Side-chain edits in an antibody Fv against a mycobacterial DUF5753 protein

The starting design is an antibody Fv modelled across a helix and its neighbouring loops in a DUF5753 domain-containing protein from Mycobacterium. All structures and effects on binding described here are computed predictions, not laboratory measurements.

Target: MNTLTAQQLVNAITDAGLPVPGSHDVSGLRCPQVGCLDDIESDTISVMTFPSTGRAELYAGSIPDMFQIANVVVRFDASVPPGNRRSYETVLARTLE

Starting design: VH: EVKLLESGPGLVAPSESLSITCTISGFSLTSYAVSWIRQPPGKGLEWLGVIGYNDNTYFNSLFKSRLSITRDNSKSQVFLEMDSLQTDDTAMYYCAKHNGGEMLAYWGQGTSVTVSS VL: EIVMTQSPKFMSTSIGDRVNITCKATQNINNFVTWYQQKPGQSPQALIFLATNRYTGVPARFTGSGSGTDFTLTINNVKSEDLADYFCLQDYSDQLTFGSGTKLEIK

Computed backbone of the complex, before any changes:
Amino acid sequence: MNTLTAQQLVNAITDAGLPVPGSHDVSGLRCPQVGCLDDIESDTISVMTFPSTGRAELYAGSIPDMFQIANVVVRFDASVPPGNRRSYETVLARTLE
Amino acid sequence: EVKLLESGPGLVAPSESLSITCTISGFSLTSYAVSWIRQPPGKGLEWLGVIGYNDNTYFNSLFKSRLSITRDNSKSQVFLEMDSLQTDDTAMYYCAKHNGGEMLAYWGQGTSVTVSS
Amino acid sequence: EIVMTQSPKFMSTSIGDRVNITCKATQNINNFVTWYQQKPGQSPQALIFLATNRYTGVPARFTGSGSGTDFTLTINNVKSEDLADYFCLQDYSDQLTFGSGTKLEIK
């Protein structure tokens, strides 16, 4: 399965004009404990990718304020209003088509 | 405290169906996935399938045509059904909880199923 | 299908020894390996997840190592209670597969 990286997904989000301030790669710190392939954390969202949709689903259920699509799990910071979250979800869905 | 307990029929005739219930406590099925695993006597472990937080199921491809996994969140129960049992389906059957990225972190004690005339 | 080839199948060792149990995957699975211990008459218990991380309560004498295709469970200073079967599991794909197991006996 060829899939985009967490950084590529963040790039697609910023290219669409949505804020991802303070983004940084935490893959080396988080993925050895979580089982992700990569993990980009920011002030608005955190984006993780997994080796499969099933693996992402095993993790996603334990995460509050999350959106899971395909092998990707996104967590929204509490500061992001629910109405604004749909814009991020729409960009991710379009990008992963 | 996380607990899982399997309950099954013990003895099943060949060609019949198997139904096993996994009763859980200490966690929510809407947050954590549960897998089924079996172990034939004196042999290794075989993963059968999983039901996730969102009711999505994944099955071992070798068993997929014969398996169904369902759950009742209000009763804290997960159900395994397997059709067309043969003698080589004799095994100890386990349910186990996934802990996010920690695979099969907590296991039940298992229930023995014998397939015999 | 990802096959996990586990060796040795059987090992007899003495208290205080160091034991290595290996699993080899048929393809790169990064670090998606979990190790389990099954004592006689008991259900399996998790030891190591994601190749190197000990589950809570697992003694420090159990260590996991490896990445890619080759993985090792090491038991340092073997104790009598380590008499068990040991299994690896790959969880890289949505088709979970176990190694065939290693039976460890204590002399």
């Amino acid at each position: 399965m060829n899939t985009l990286t967490a950084q590529q997904l963040v790039n697609a989000i910023t290219d669409a004009g949505l804020p991802v301030p303070g983004s940084h790669d935490v893959s080396g710190l988080r993925c050895p404990q979580v089982g992700c392939l990569d993990d980009i954390e920011s002030d608005t969202i955190s984006v993780m990718t997994f080796p499969s949709t099933g693996r992402a689903e095993l993790y996603a259920g334990s995460i509050p304020d999350m959106f899971q699509i395909a092998n990707v799990v996104v967590r929204f910071d509490a500061s992001v209003p629910p109405g604004n979250r749909r814009s991020y979800e729409t960009v991710l869905a379009r990008t992963l088509e | 405290e996380v607990k899982l307990l399997e309950s099954g029929p013990g003895l099943v005739a060949p060609s019949e169906s198997l139904s096993i219930t996994c009763t859980i406590s200490g966690f929510s099925l809407t947050s954590y996935a549960v897998s089924w695993i079996r172990q034939p006597p004196g042999k290794g472990l075989e993963w059968l399938g999983v039901i996730g937080y969102n009711d999505n199921t994944y099955f071992n491809s070798l068993f997929k045509s014969r398996l169904s996994i369902t759950r009742d969140n209000s009763k804290s129960q997960v159900f395994l059904e397997m059709d067309s049992l043969q003698t080589d389906d004799t095994a100890m059957y386990y349910c186990a909880k996934h802990n996010g990225g920690e695979m099969l972190a907590y296991w039940g004690q298992g229930t023995s199923v014998t397939v015999s005339s | 299908e990802i096959v996990m080839t586990q060796s040795p199948k059987f090992m007899s060792t003495s208290i205080g020894d160091r034991v290595n149990i290996t699993c080899k995957a048929t393809q790169n699975i990064n670090n998606f390996v979990t190790w389990y211990q099954q004592k006689p008459g008991q259900s399996p218990q998790a030891l190591i997840f994601l190749a190197t991380n000990r589950y809570t309560g697992v003694p420090a004498r159990f260590t996991g190592s490896g990445s890619g295709t080759d993985f090792t469970l090491t038991i340092n200073n073997v104790k009598s209670e380590d008499l068990a079967d040991y299994f690896c599991l790959q969880d890289y794909s949505d088709q979970l597969t176990f190694g065939s197991g290693t039976k460890l006996e204590i002399k």

H: and L: mark the binder's heavy and light chains, each numbered sequentially; unprefixed residues are the target's. The heavy chain lies along the helix, contacting Glu57, Leu58 and Ser62, and reaches Met66 and Gln68 on a strand. The light chain covers Pro32 to Gly35, Pro51 and Arg55. Each variant is compared with the parent sequence, the best design so far.

H:p.Tyr53His, in CDR-H2, scores far below the parent sequence. The tyrosine rests against Glu57, Ala60, Gly61 and Met66 and hydrogen-bonds to Gln68. Histidine yields no reliable pose, perhaps because its smaller ring cannot span helix and strand.

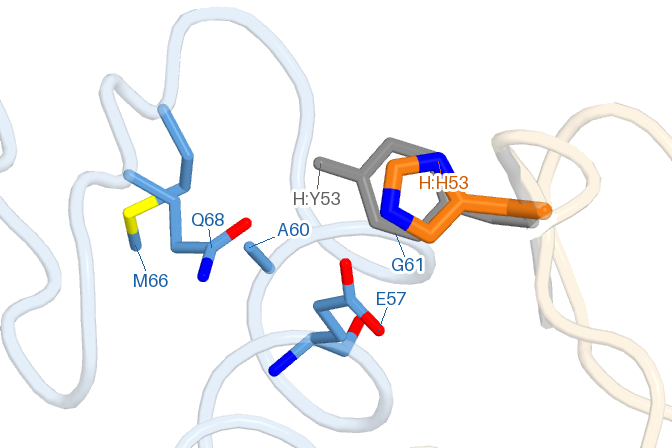
H:p.Tyr53His beside Glu57, Met66 and Gln68, with the old side chain gray, the new one orange and target residues blue. Only one of the repeated predictions is pictured each time, with dashes for its possible hydrogen bonds; some don't hold up in repeat predictions, and the text doesn't count them.

L:p.Phe49Leu/p.Leu50Tyr/p.Asp91Glu is predicted to destabilize the complex severely. In the parent, framework residue L:Phe49 grazes Gln33, L:Leu50 in CDR-L2 covers Gln33 to Gly35, and L:Asp91 in CDR-L3 forms a salt bridge with Arg55. Added bulk or a longer acid could upset this fit, but the variant's placement is too uncertain to say.

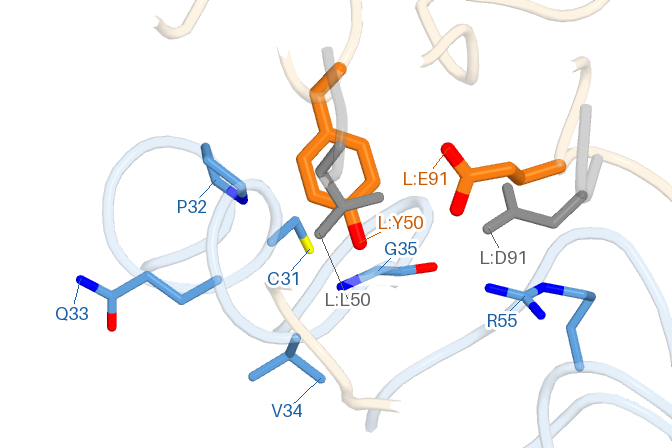
L:p.Leu50Tyr/p.Asp91Glu near Gln33, Val34, Gly35 and Arg55.

L:p.Asp91Tyr alone is predicted to weaken binding greatly. A bulky, neutral ring replaces Arg55's charge partner, and no dependable pose emerges. Position 91 seems to need a compact acid.

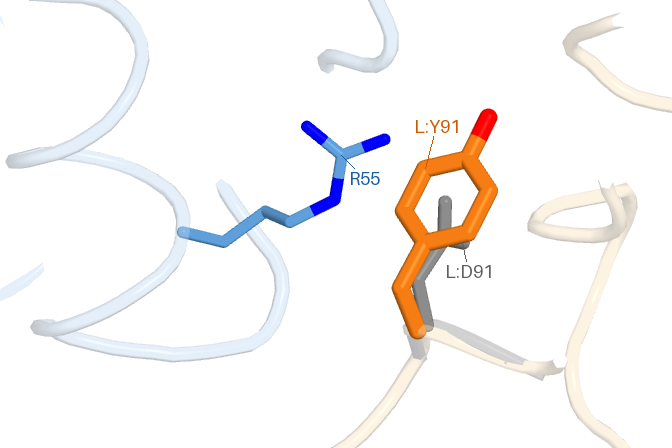
L:p.Asp91Tyr near Arg55, with the variant laid onto the earlier pose.

The variant H:p.Tyr32Thr/p.Gly101Phe with L:p.Phe32Asp also scores far below its parent. H:Tyr32 in CDR-H1 leans on Ser62, H:Gly101 in CDR-H3 skims Val34, Arg55 and Tyr59, and L:Phe32 in CDR-L1 covers Gly35, Pro51 and Arg55. Removing two contacting rings and adding one where space may be tight are all plausible causes; the pose is unresolved.

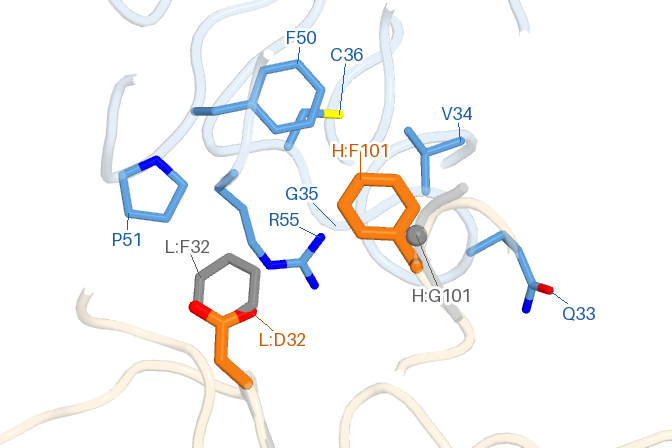
L:p.Phe32Asp and H:p.Gly101Phe near Val34, Gly35, Pro51 and Arg55, with the variant laid onto the earlier pose.

H:p.Tyr58His, in CDR-H2, is predicted to strengthen binding and enters the parent sequence. Histidine keeps the tyrosine's contact with Gly54 and its hydrogen bond to Glu57, but no longer presses against that glutamate. A smaller polar ring may suit the acidic surface better.

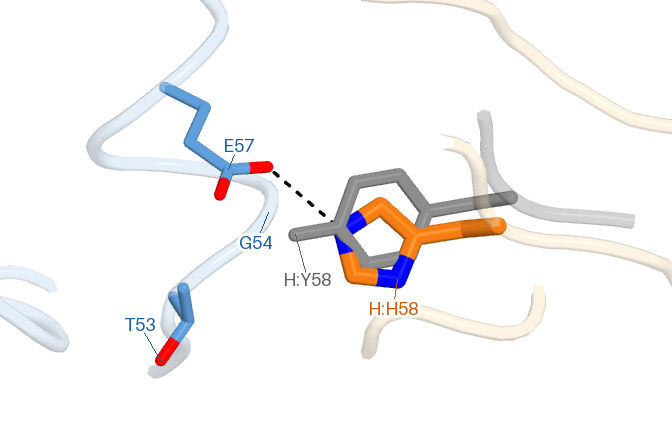
H:p.Tyr58His beside Thr53, Gly54 and Glu57.

H:p.Ser31Phe/p.Tyr53Arg with L:p.Asn31Phe scores below the updated parent. In CDR-H1, position 31 loses its backbone hydrogen bond to Ser62. H:Arg53 bonds to the Ala60 backbone and touches Gly61, but gives up Glu57, Met66 and Gln68. L:Phe31 in CDR-L1 gains packing against Cys31 and Pro32, apparently too little to compensate.

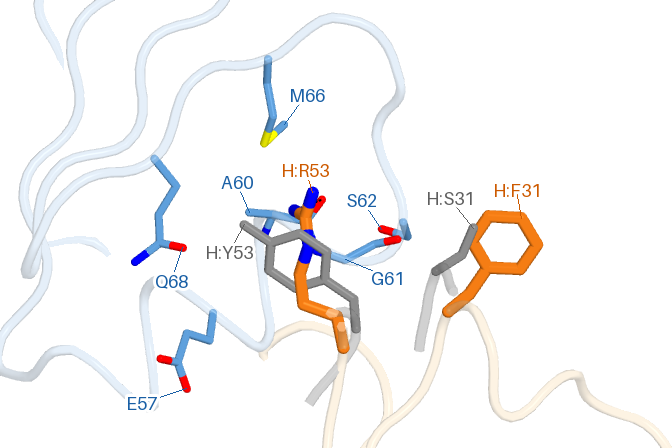
H:p.Ser31Phe/p.Tyr53Arg near Ala60, Gly61, Ser62 and Gln68.

A large loss of binding is predicted for H:p.Asn54His. This CDR-H2 asparagine only brushes Glu57 and Gln68, and the variant cannot be placed confidently. Such light contacts do not explain the loss, though a ring might disturb the loop beside H:Tyr53.

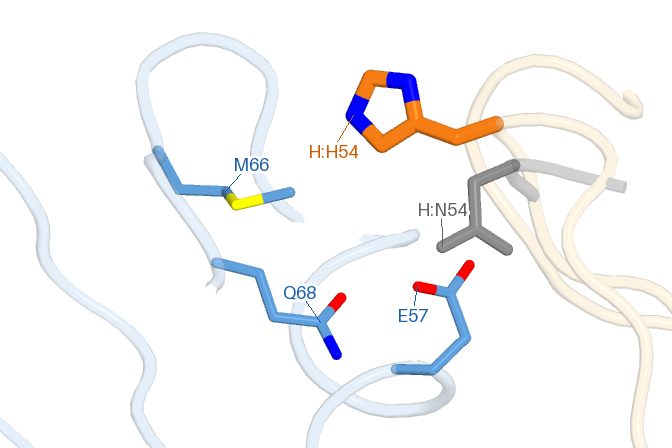
H:p.Asn54His near Glu57, Met66 and Gln68.

H:p.Gly101Pro with L:p.Phe32Leu/p.Ser93Thr is predicted to stabilize the complex, and all three edits are carried forward. Where glycine made glancing contact, H:Pro101 nestles against Val34 and its backbone hydrogen-bonds to Arg55; proline may also stiffen CDR-H3. L:Leu32 keeps Pro51 and Arg55 while releasing Gly35, and L:Thr93 in CDR-L3 grazes Ser52 as serine did. The individual contributions cannot be separated.

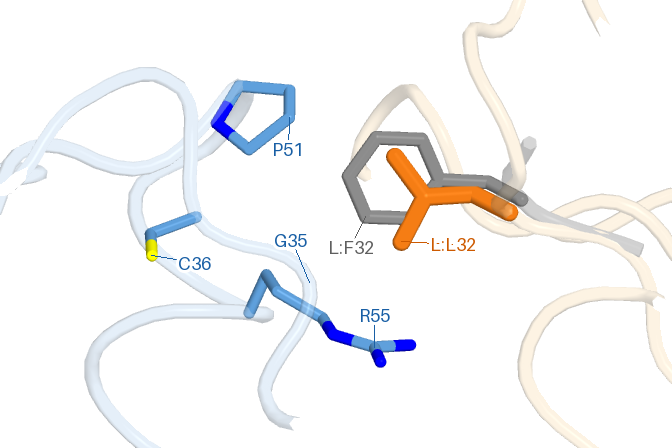
L:p.Phe32Leu beside Gly35, Pro51 and Arg55.

H:p.Asn56Arg/p.Pro101Val with L:p.Asp94Tyr scores far below this parent, and the Fv sits differently. In CDR-H2, position 56 trades its hydrogen bond to Glu57 for bonds to the Ala60 and Gly61 backbone, while position 101 moves from Val34 to Gly35. In CDR-L3, L:Asp94 had hydrogen-bonded to Ser52 and the Gly54 backbone; tyrosine instead lies against Gly54, Glu57 and Leu58. Losing the original polar anchors may let the binder slip.

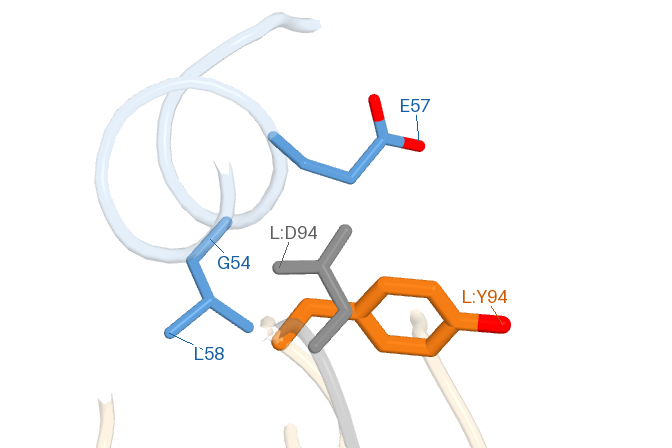
L:p.Asp94Tyr near Gly54, Glu57 and Leu58, with the old binder laid onto the new pose.

H:p.Ser31Met scores about level with the parent sequence and is not kept. In this background, both residues merely skim Gly61 and Ser62, so the longer side chain appears to find nothing to grip.

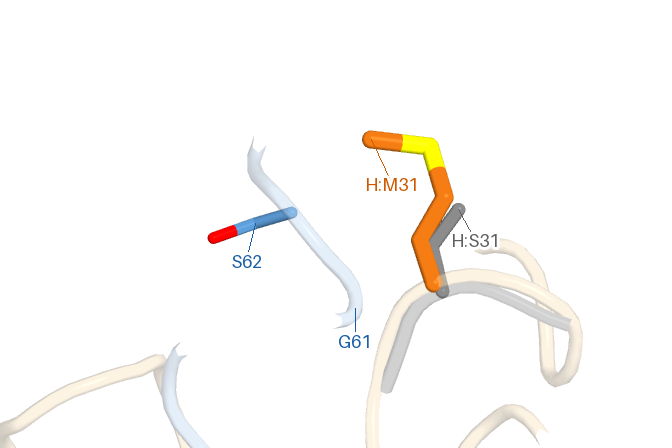
H:p.Ser31Met beside Gly61 and Ser62.

Binding is predicted to weaken sharply with H:p.Pro101Asn and L:p.Leu32Trp/p.Tyr92Ala. These edits remove the proline on Val34, enlarge the side chain facing Pro51 and Arg55, and strip the CDR-L3 ring that rests on Pro51. No trustworthy pose results, and any of the three could be responsible.

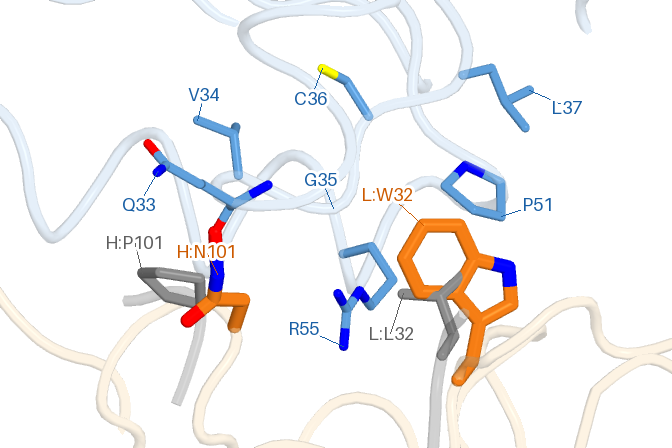
H:p.Pro101Asn and L:p.Leu32Trp near Val34, Pro51 and Arg55.

H:p.Ala33Trp/p.Tyr53Asn with L:p.Asp94Ser is predicted to destabilize the complex greatly. The pose shifts, with H:Trp33 in CDR-H1 lying on Leu58 and Tyr59, where alanine only grazed Leu58. H:Asn53 loses all the tyrosine's contacts and just reaches Val34, and L:Ser94 exchanges the Ser52 and Gly54 hydrogen bonds for one to Glu57. The new contacts seemingly cannot replace the old.

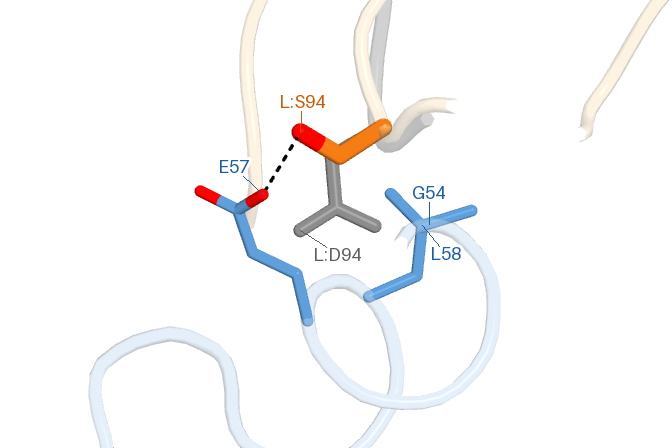
L:p.Asp94Ser near Gly54, Glu57 and Leu58, with the old binder laid onto the new pose.

H:p.Met103Gly with L:p.Asn30Arg/p.Gln95Glu scores above the parent sequence and replaces it. L:Arg30 in CDR-L1 lies against Leu37, which asparagine scarcely reached, and L:Tyr92 gains a backbone hydrogen bond to Ser52. However, CDR-H3 loses the methionine's packing on Arg55 and Leu58, and L:Leu50 lets go of Val34 and Gly35. Position 95 in CDR-L3 makes no lasting contact either way. These mixed changes do not single out a cause.

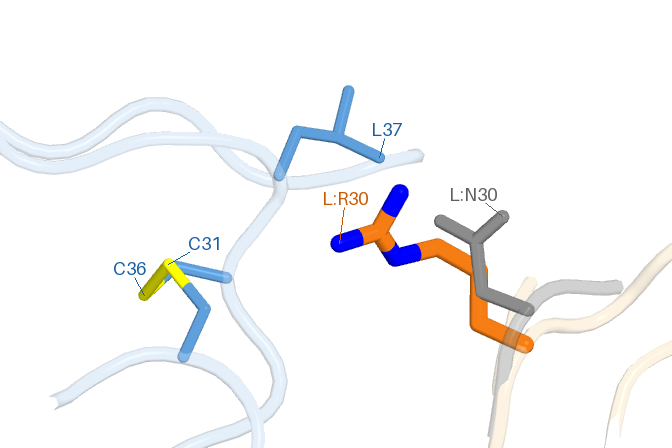
L:p.Asn30Arg beside Cys31, Cys36 and Leu37.

L:p.Leu32Phe/p.Tyr92Phe/p.Asp94Glu scores far below the new parent. Position 32 touches Gly35, Pro51 and Arg55 with either side chain, while L:Phe92 keeps Pro51 but loses the backbone bond to Ser52. L:Glu94 keeps the Gly54 bond and adds one to the Thr53 backbone. Elsewhere, L:Leu50 gains Gly35 and L:Asn53 bonds to Gln33, but the H:Asn54 bond to Gln68, the L:Asn31 bond to Pro32 and L:Asp91's packing on Arg55 disappear. Even conservative edits may thus unsettle distant contacts.

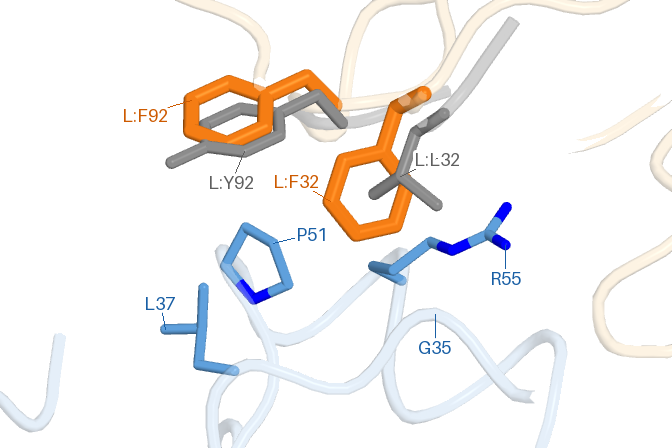
L:p.Leu32Phe/p.Tyr92Phe near Gly35, Pro51 and Arg55.

H:p.Thr30Asp/p.Tyr53Pro with L:p.Asp94Gly is predicted to weaken binding drastically. H:Thr30 in CDR-H1 only brushes Gly61, so the likelier causes are loss of the tyrosine across helix and strand and of the aspartate bonded to Gly54. The pose is too uncertain to confirm this.

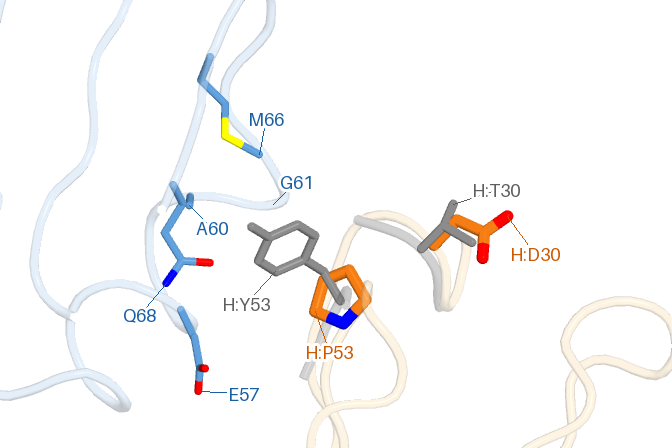
H:p.Thr30Asp/p.Tyr53Pro near Glu57, Gly61, Met66 and Gln68, with the variant laid onto the earlier pose.

The best design carries H:p.Tyr58His/p.Gly101Pro/p.Met103Gly and L:p.Asn30Arg/p.Phe32Leu/p.Ser93Thr/p.Gln95Glu. It scores far above the start, with a confidently predicted interface.

Best design: VH: EVKLLESGPGLVAPSESLSITCTISGFSLTSYAVSWIRQPPGKGLEWLGVIGYNDNTHFNSLFKSRLSITRDNSKSQVFLEMDSLQTDDTAMYYCAKHNGPEGLAYWGQGTSVTVSS VL: EIVMTQSPKFMSTSIGDRVNITCKATQNIRNLVTWYQQKPGQSPQALIFLATNRYTGVPARFTGSGSGTDFTLTINNVKSEDLADYFCLQDYTDELTFGSGTKLEIK

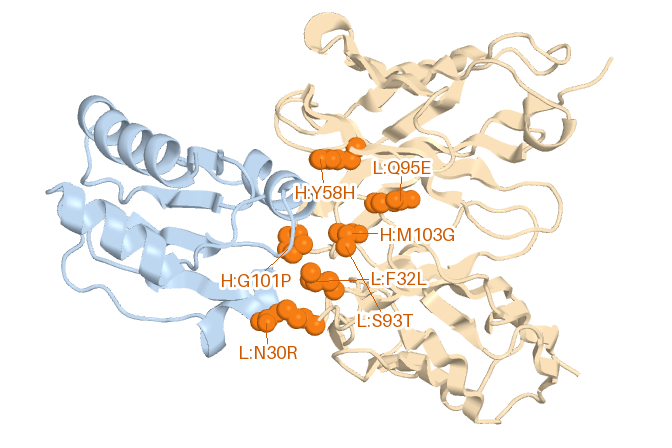
The final complex, with the target pale blue, the binder pale orange and side chains that differ from the start as orange spheres.

Against this target, the predictions favor keeping H:Tyr53 across the helix and strand, and the short acid L:Asp91 opposite Arg55. They favor modest polar side chains around Glu57 and Gln68: H:Asn54, H:Asn56 and H:His58, the last being the only gain isolated to one edit. With less certainty, since these were edited in groups, they favor H:Pro101 on Val34, L:Leu32 and L:Tyr92 around Pro51, L:Arg30 on Leu37, and L:Asp94 bonded to the Gly54 backbone. They disfavor replacing H:Tyr53, putting rings in place of H:Asn54 or L:Asp91, and accepting new packing at the cost of established hydrogen bonds.